# Nanobody mutations at the surface of a DUF7662 domain-containing protein

Target, a DUF7662 domain-containing protein from Actinomycetes (possibly a single domain): MGKYDGLRDYLAGLPAHVTAEALSFEAVEKLVGELPPSARRPSNFWANNSHTQAIAWRDAGWHVDSVRLDAGRVVFVRGTRGGTQAARKAAKAAAARAEVIGGDGTGG

Starting nanobody: EVQLQASGGGLVQAGGSLRLSCAASRSDFIIGPIGWYRQAPGKQRELVASIGNAGYTYYPDSVKGRFAISRDNAENTVYLQMNSLKPEDTAVYYCNTIDLFNRHFWGQGTQVTVSS

Computed backbone of the complex, before any changes:
């Protein structure tokens, strides 16, 4: 149905004992098709918000723990406890380190 | 397709150690988590160790502190170090991974027998 359903289904199908897992952006693209440019640059794409992509992993019972834009890698962890706020802080920190797009300069 | 090969089993006395290996072909290395399972005659297959791509590990209480899983991505190999072995650890040990479509792939099993 939605573009990100493959990611939701993959995460939802992981065995219960798997509580954290990393995916390269290439692996994510095998699940969902081509990622938009916002996924590969400083943005809130990987934040645990109410946008379509975040609903997919949150509906599976997972949240983004961290993202490394320079390495093209995202880490998901199970649960919602503190995850949205913690993931937003991690994404903001990663965005600040990877800030090069749009000519806004460096920093936060 | 991923091809998994488990090896390193054998006969060992109680209290001894064994190191199992699970190798995947380089071209078919799996993106999902890798686990070790065991099955004794007449029993269900049970997980004994798991390691994900982020390096997080899991062990059930029955082996925690005695078994250690590790991963060498350069060689596409996962190891299971088994220490302080007990007769109840006797089983066929299998390695497993899951692909992006939640399909499980199993290696050939390797027999571990712990005597006395």
């Amino acid at each position: 149905m939605g573009k990100y359903d493959g990611l939701r289904d993959y995460l939802a199908g992981l065995p219960a004992h798997v509580t954290a897992e990393a995916l390269s952006f290439e692996a994510v693209e095998k699940l969902v098709g081509e990622l938009p440019p916002s996924a590969r640059r400083p943005s809130n794409f990987w934040a645990n918000n109410s946008h379509t992509q975040a609903i997919a992993w949150r509906d599976a019972g997972w949240h983004v723990d961290s993202v490394r834009l320079d390495a093209g890698r995202v880490v998901f962890v199970r649960g919602t406890r503190g995850g949205t706020q913690a993931a937003r802080k991690a994404a903001k920190a990663a965005a600040a380190r990877a800030e090069v797009i749009g000519g806004d300069g460096t920093g936060g | 397709e991923v091809q998994l090969q488990a090896s390193g089993g054998g006969l060992v006395q109680a209290g001894g150690s064994l190191r199992l290996s699970c190798a995947a072909s380089r071209s078919d290395f799996i993106i999902g988590p890798i686990g070790w399972y065991r099955q004794a005659p007449g029993k269900q297959r049970e997980l004994v160790a798991s390691i994900g791509n982020a390096g997080y590990t899991y062990y059930p209480d029955s082996v925690k502190g005695r078994f250690a899983i590790s991963r060498d991505n350069a060689e596409n190999t996962v190891y299971l170090q088994m220490n302080s072995l007990k007769p109840e650890d006797t089983a066929v040990y299998y390695c497993n991974t899951i692909d992006l479509f939640n399909r499980h792939f199993w290696g050939q099993g390797t027999q571990v027998t712990v005597s006395s």

The site spanned helical residues of the target (Tyr10, Gly13, Lys30, Leu31), a loop (Leu14, Pro15, His17, Val18) and a strand (Ala20, Glu21). The nanobody's CDR3 covered the helical patch, CDR1 and CDR3 met the loop, and CDR2 reached the strand and shared the target's His17 with framework Leu47. Numbering was sequential along each chain, without an antibody scheme.

All structures and binding effects were computed, and none was tested experimentally. Each candidate was built on the current lead, initially the starting nanobody.

## Leucine in place of Ile31, histidine in place of Asn102

This pair of mutations scored above the starting nanobody. In CDR3, His102 kept the asparagine's hydrogen bond to the target's Tyr10 backbone and its packing on Gly13, adding a bond to the Asp9 backbone and packing on Tyr10. In CDR1, position 31 lost its faint contacts, while neighboring Ile30 gained the target's Ala27. The polar ring plausibly helped, though neither mutation was isolated. Both were carried forward.

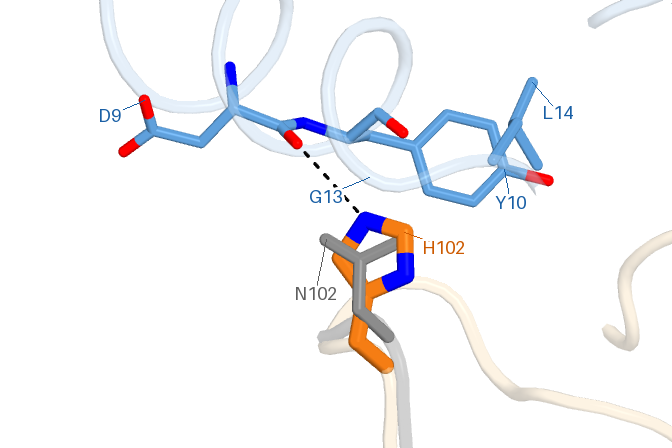
Histidine in place of Asn102, with the old side chain gray, the new one orange, and target Asp9, Tyr10, Gly13 and Leu14 blue. Only one of the repeated predictions is pictured each time, with dashes for its possible hydrogen bonds; a bond that most other predictions lack is treated as absent in the text.

## Alanine in place of Gly32, phenylalanine in place of Tyr58

The candidate carrying both scored far below the current lead and had no reliably modeled binding position. Gly32 in CDR1 had grazed the target's Tyr10 and Glu21, and Tyr58 in CDR2 had rested against its His17. Either the added methyl group or the missing hydroxyl could have been responsible.

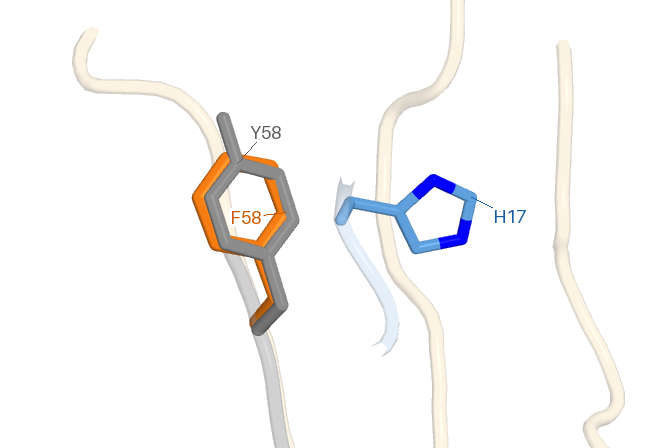
Phenylalanine in place of Tyr58, beside target His17.

## Histidine in place of Gly52, valine in place of Ile98

Together these fell far below the current lead, leaving the binding arrangement uncertain. Gly52 in CDR2 had only brushed the target's Glu21, and Ile98 in CDR3 its Tyr10 and Leu14. A ring at 52 may have crowded the target strand, but the shorter valine could also have contributed.

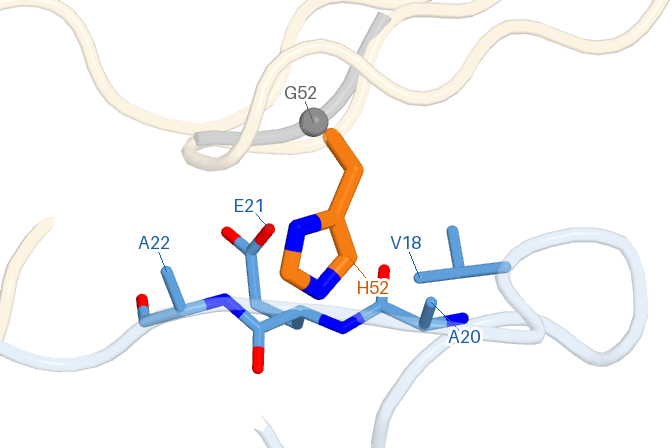
Histidine in place of Gly52, overlaid on the earlier pose with target Val18, Ala20, Glu21 and Ala22.

## Methionine in place of Ile30

This CDR1 mutation scored below the current lead. Isoleucine had packed against the target's helical Glu26, Ala27 and Lys30, whereas the flexible methionine held no consistent contact. The nanobody's Ala54 also left the target's Glu21. New contacts from Asn53 to the target's Ala22 backbone and from Ile98 to its Pro15 apparently did not compensate.

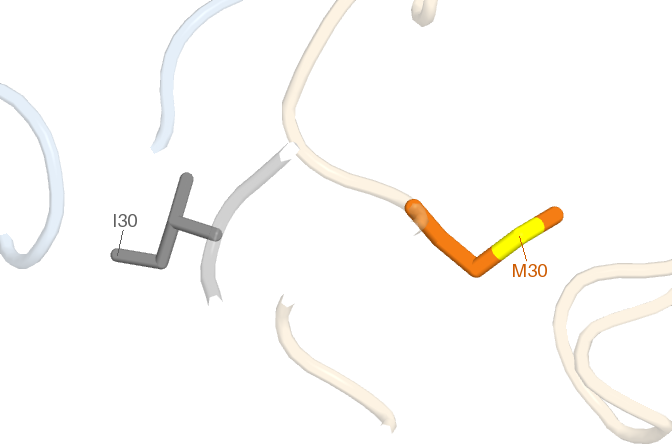
Methionine in place of Ile30, with no target residue near enough to be drawn.

## Asparagine in place of Asp99

Neutralizing this CDR3 residue put the candidate far below the current lead. Where aspartate had grazed the target's Tyr10, asparagine packed on it and hydrogen-bonded to its backbone, and Ile98 gained the target's Pro15. However, the nanobody shifted: Ile30 lost the target's Glu26 and Ala27, and Pro33 lost its Val18. The local gain seemed to come at CDR1's expense.

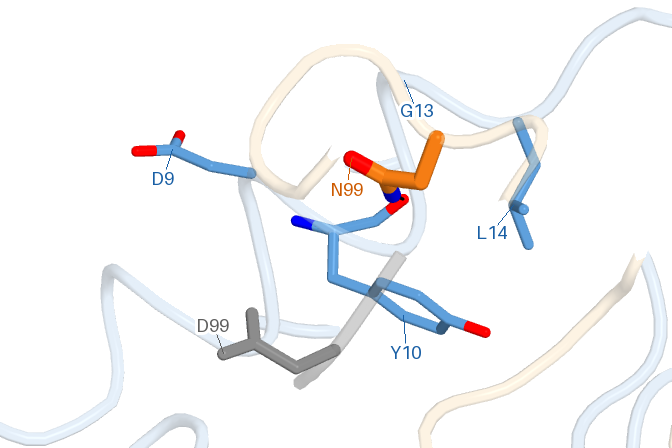
Asparagine in place of Asp99, near target Asp9, Tyr10, Gly13 and Leu14.

## Glycine in place of Ser50, valine in place of Tyr58

With these CDR2 mutations, the candidate scored far below the current lead. Valine still packed on the target's His17, but glycine, lacking a hydroxyl, lost the serine's hydrogen bond to it. Ile30 also came away from the target's Glu26, Ala27 and Lys30. These losses probably outweighed new packing of Ala54 on the target's Ala20 and His102 on its Asp9.

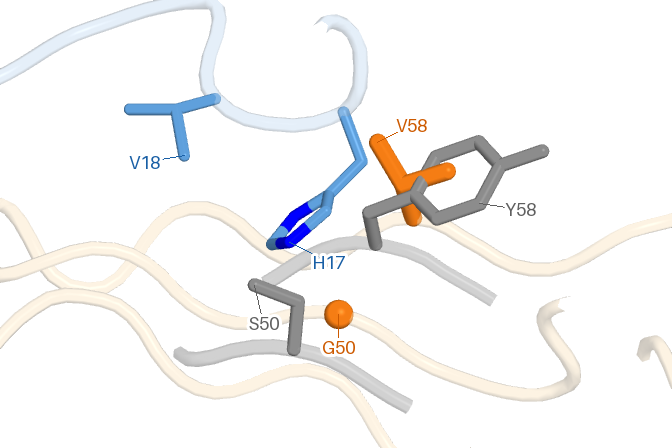
Glycine in place of Ser50 and valine in place of Tyr58, beside target His17 and Val18.

## Histidine in place of Ile30, threonine in place of Ser50

This combination scored about level with the current lead and was not retained. Threonine preserved the hydrogen bond to the target's His17 and added packing there. His30 kept the target's Ala27 but traded Glu26 and Lys30 for Leu23, while Ala54 gained a backbone hydrogen bond with the target's Glu21. The mutations may have been neutral or offset each other.

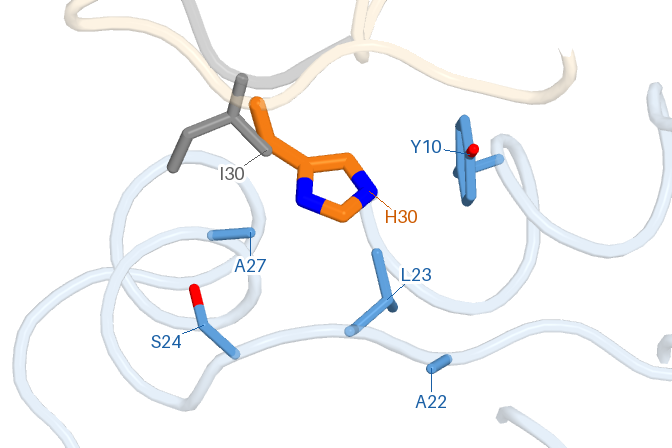
Histidine in place of Ile30, near target Tyr10, Ala22, Leu23, Ser24 and Ala27.

## Isoleucine in place of Pro33, valine in place of Leu100

The double mutant scored far below the current lead, and no dependable complex emerged. Pro33 in CDR1 had contacted the target's Leu14, Val18 and Glu21, and Leu100 in CDR3 its Tyr10, Ala27, Lys30 and Leu31. Losing proline's rigidity, leucine's reach or both could have disturbed this largely hydrophobic packing.

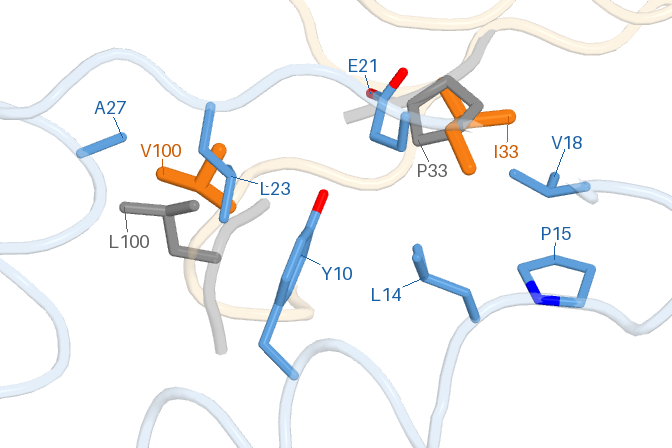
Isoleucine in place of Pro33 and valine in place of Leu100, overlaid on the earlier pose with target residues including Tyr10, Leu14, Val18 and Ala27.

## Serine in place of Gly52, glutamine in place of His104

These mutations lifted the candidate above the current lead, and both were kept. Where glycine had merely brushed the target's Glu21, Ser52 packed on it and hydrogen-bonded to the Ala20 backbone. The nanobody shifted, bringing Ala54 onto the target's Ala20 and breaking the bond from His102 to its Asp9. CDR3 position 104 made no lasting target contact before or after, so serine was the likelier, though unproven, contributor.

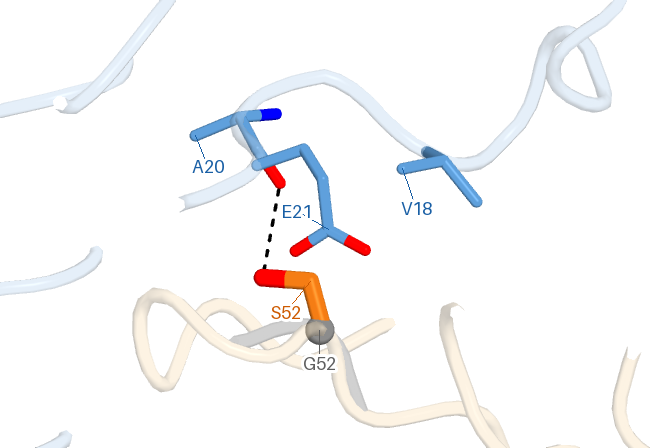
Serine in place of Gly52, beside target Val18, Ala20 and Glu21.

## Leucine in place of Pro33

On its own, this mutation scored far below the current lead and gave no credible binding position. Proline had sat against the target's Leu14, Val18 and Glu21. Since leucine is also hydrophobic, the result suggested a need for proline's compact shape or its restraint of the CDR1 backbone.

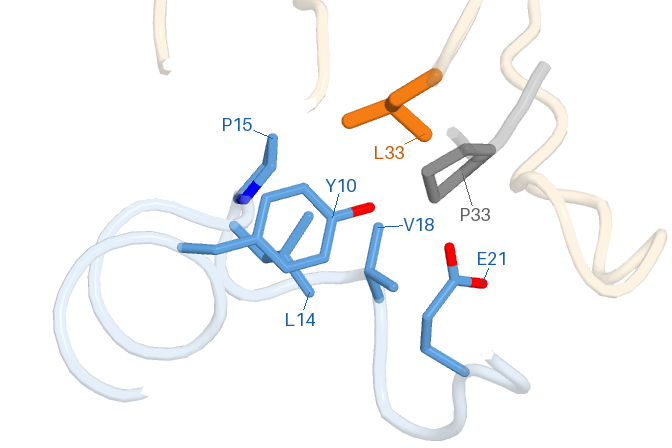
Leucine in place of Pro33, with target Tyr10, Leu14, Pro15, Val18 and Glu21.

## Phenylalanine in place of Asn53

This CDR2 mutation dropped the candidate far below the current lead, with its placement unresolved. Asn53 had made backbone hydrogen bonds with the target's Glu21 and Arg73, and had also packed on and bonded to Glu21 through its side chain. A bulky ring without hydrogen-bonding groups probably suited this polar spot poorly.

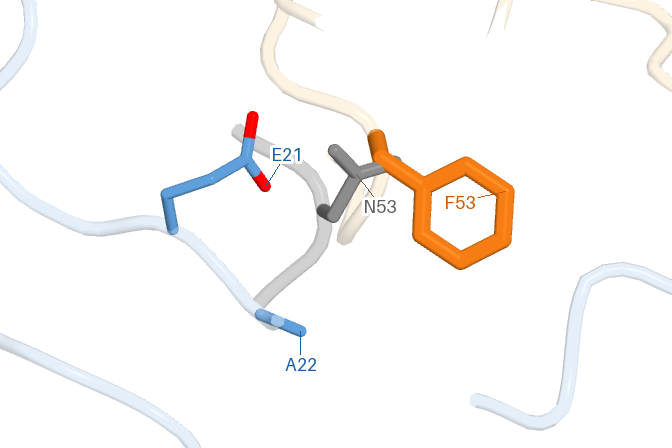
Phenylalanine in place of Asn53, beside target Glu21 and Ala22.

## Tyrosine in place of Ile30, isoleucine in place of Leu100

The pair scored below the current lead. Tyr30 retained the target's Glu26 and Ala27 but lost Lys30, while Ile100 retained its Tyr10, Lys30 and Leu31 but lost Ala27. As the nanobody shifted, Asn53 gained the target's Ala22, and His102 packed on and bonded to its Asp9. Less complete helix packing was a plausible cause.

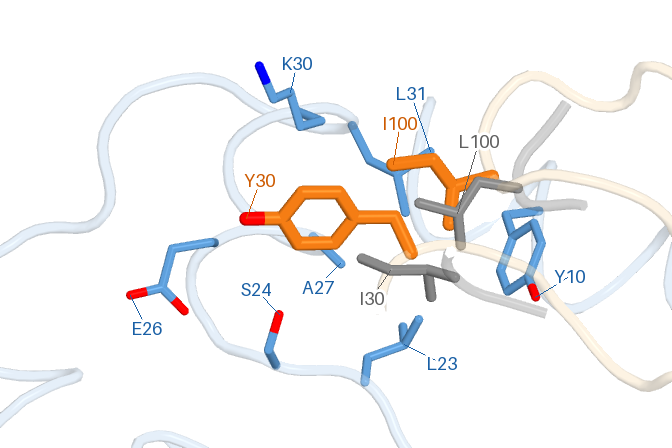
Tyrosine in place of Ile30 and isoleucine in place of Leu100, with target residues including Tyr10, Glu26, Ala27, Lys30 and Leu31.

## Glutamine in place of Ala54

Far below the current lead was where this CDR2 mutant scored, and it could not be placed with confidence. Alanine had lain against the target's Ala20 and Glu21, where there was probably too little room for a long polar side chain.

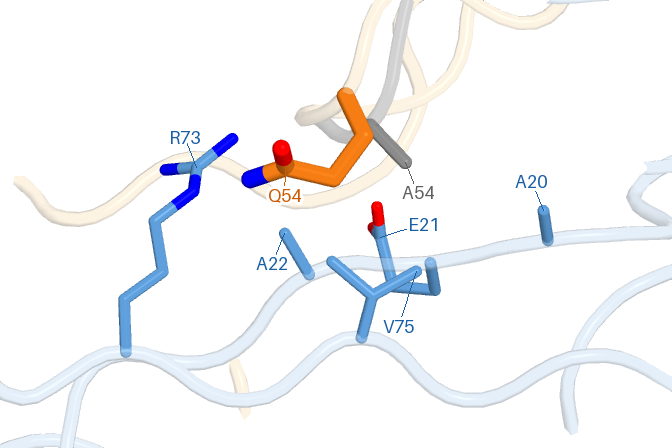
Glutamine in place of Ala54, overlaid on the earlier pose with target Ala20, Glu21, Ala22, Arg73 and Val75.

## Alanine in place of Gly32, proline in place of Ser52

This candidate scored far below the current lead and lacked a well-defined complex. Proline removed the hydroxyl available for bonding to the target's Ala20 backbone and may have distorted CDR2. Alanine again added bulk near the target's Tyr10 and Glu21, so the cause remained ambiguous.

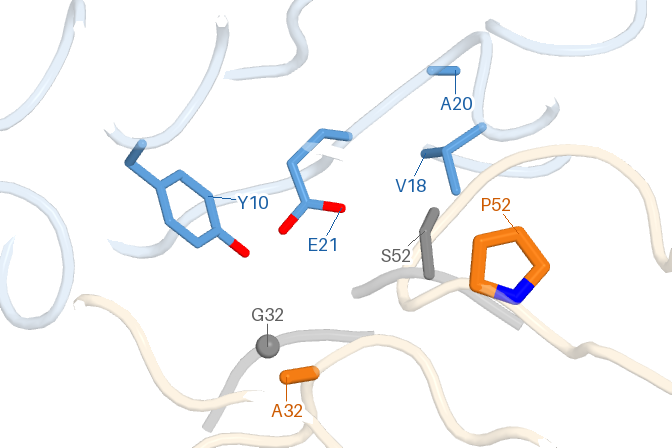
Alanine in place of Gly32 and proline in place of Ser52, with target Tyr10, Val18, Ala20 and Glu21.

## Tyrosine in place of Leu100, threonine in place of His102

Changing both CDR3 residues left the candidate far below the current lead, with no trustworthy binding position. Tyrosine may have overfilled leucine's space by the target's Tyr10, Ala27, Lys30 and Leu31. Threonine may have been too short to replace histidine's packing on the target's Tyr10, Gly13 and Leu14 or its bond to the Tyr10 backbone.

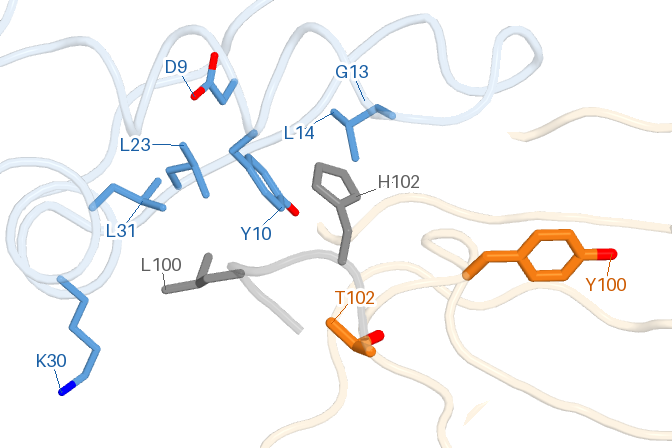
Tyrosine in place of Leu100 and threonine in place of His102, overlaid on the earlier pose with target residues including Tyr10, Gly13, Lys30 and Leu31.

## Alanine in place of Gly32, valine in place of Tyr56

These two scored far below the current lead. In CDR2, Val56 still packed on the target's Ala20, while Ala32 grazed its Glu21 but no longer Tyr10. The nanobody shifted, and Ile30 lost the target's Glu26, Ala27 and Lys30. Every candidate with Ala32 had fared poorly, suggesting that CDR1 needed glycine's small size or flexibility, although the mutation was never tested alone.

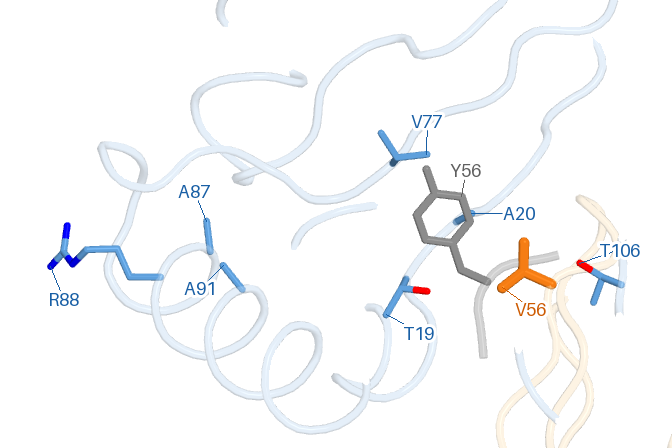
Valine in place of Tyr56, with target residues including Thr19 and Ala20.

## Arginine in place of Ile98

This single CDR3 mutation scored above the current lead and was kept. Isoleucine had only skimmed the target's Tyr10 and Leu14, whereas arginine packed on Pro15 and hydrogen-bonded to the Gly13 backbone. Its length and hydrogen-bond donors probably suited the exposed backbone where the target's helix ended.

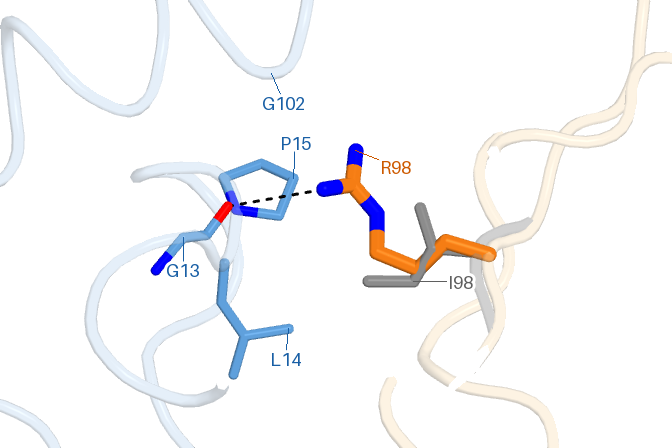
Arginine in place of Ile98, with target residues including Gly13, Leu14 and Pro15.

## The final design and the target's preferences

The best design combined Leu31, Ser52, Arg98, His102 and Gln104. It scored far above the starting nanobody, with a confidently predicted interface.

Final nanobody: EVQLQASGGGLVQAGGSLRLSCAASRSDFILGPIGWYRQAPGKQRELVASISNAGYTYYPDSVKGRFAISRDNAENTVYLQMNSLKPEDTAVYYCNTRDLFHRQFWGQGTQVTVSS

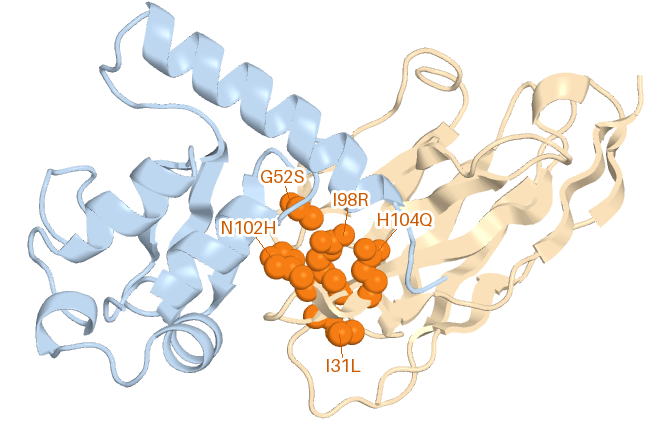
The final complex, with the target pale blue, the nanobody pale orange and the mutated side chains as orange spheres.

The predictions favored polar side chains able to reach the target's backbone: Ser52 to Ala20, Arg98 to Gly13 and His102 to Tyr10. Of these, only arginine was introduced alone. They also favored the nanobody's Asn53 at the target's Glu21, and a small hydroxyl-bearing residue at 50 for its His17, against which the nanobody's Leu47 and Tyr58 packed.

Hydrophobic contacts appeared to depend on shape, with the nanobody's Ile30 and Leu100 on the target's helical patch, Pro33 on its loop, and Ala54 and Tyr56 on its strand. The models argued against added bulk at nanobody positions 33, 53 and 54, methionine at 30, asparagine at 99 and, less certainly, alanine at 32 or a large residue at 52. New contacts did not improve predicted binding in candidates where position 30 lost its packing on the target helix.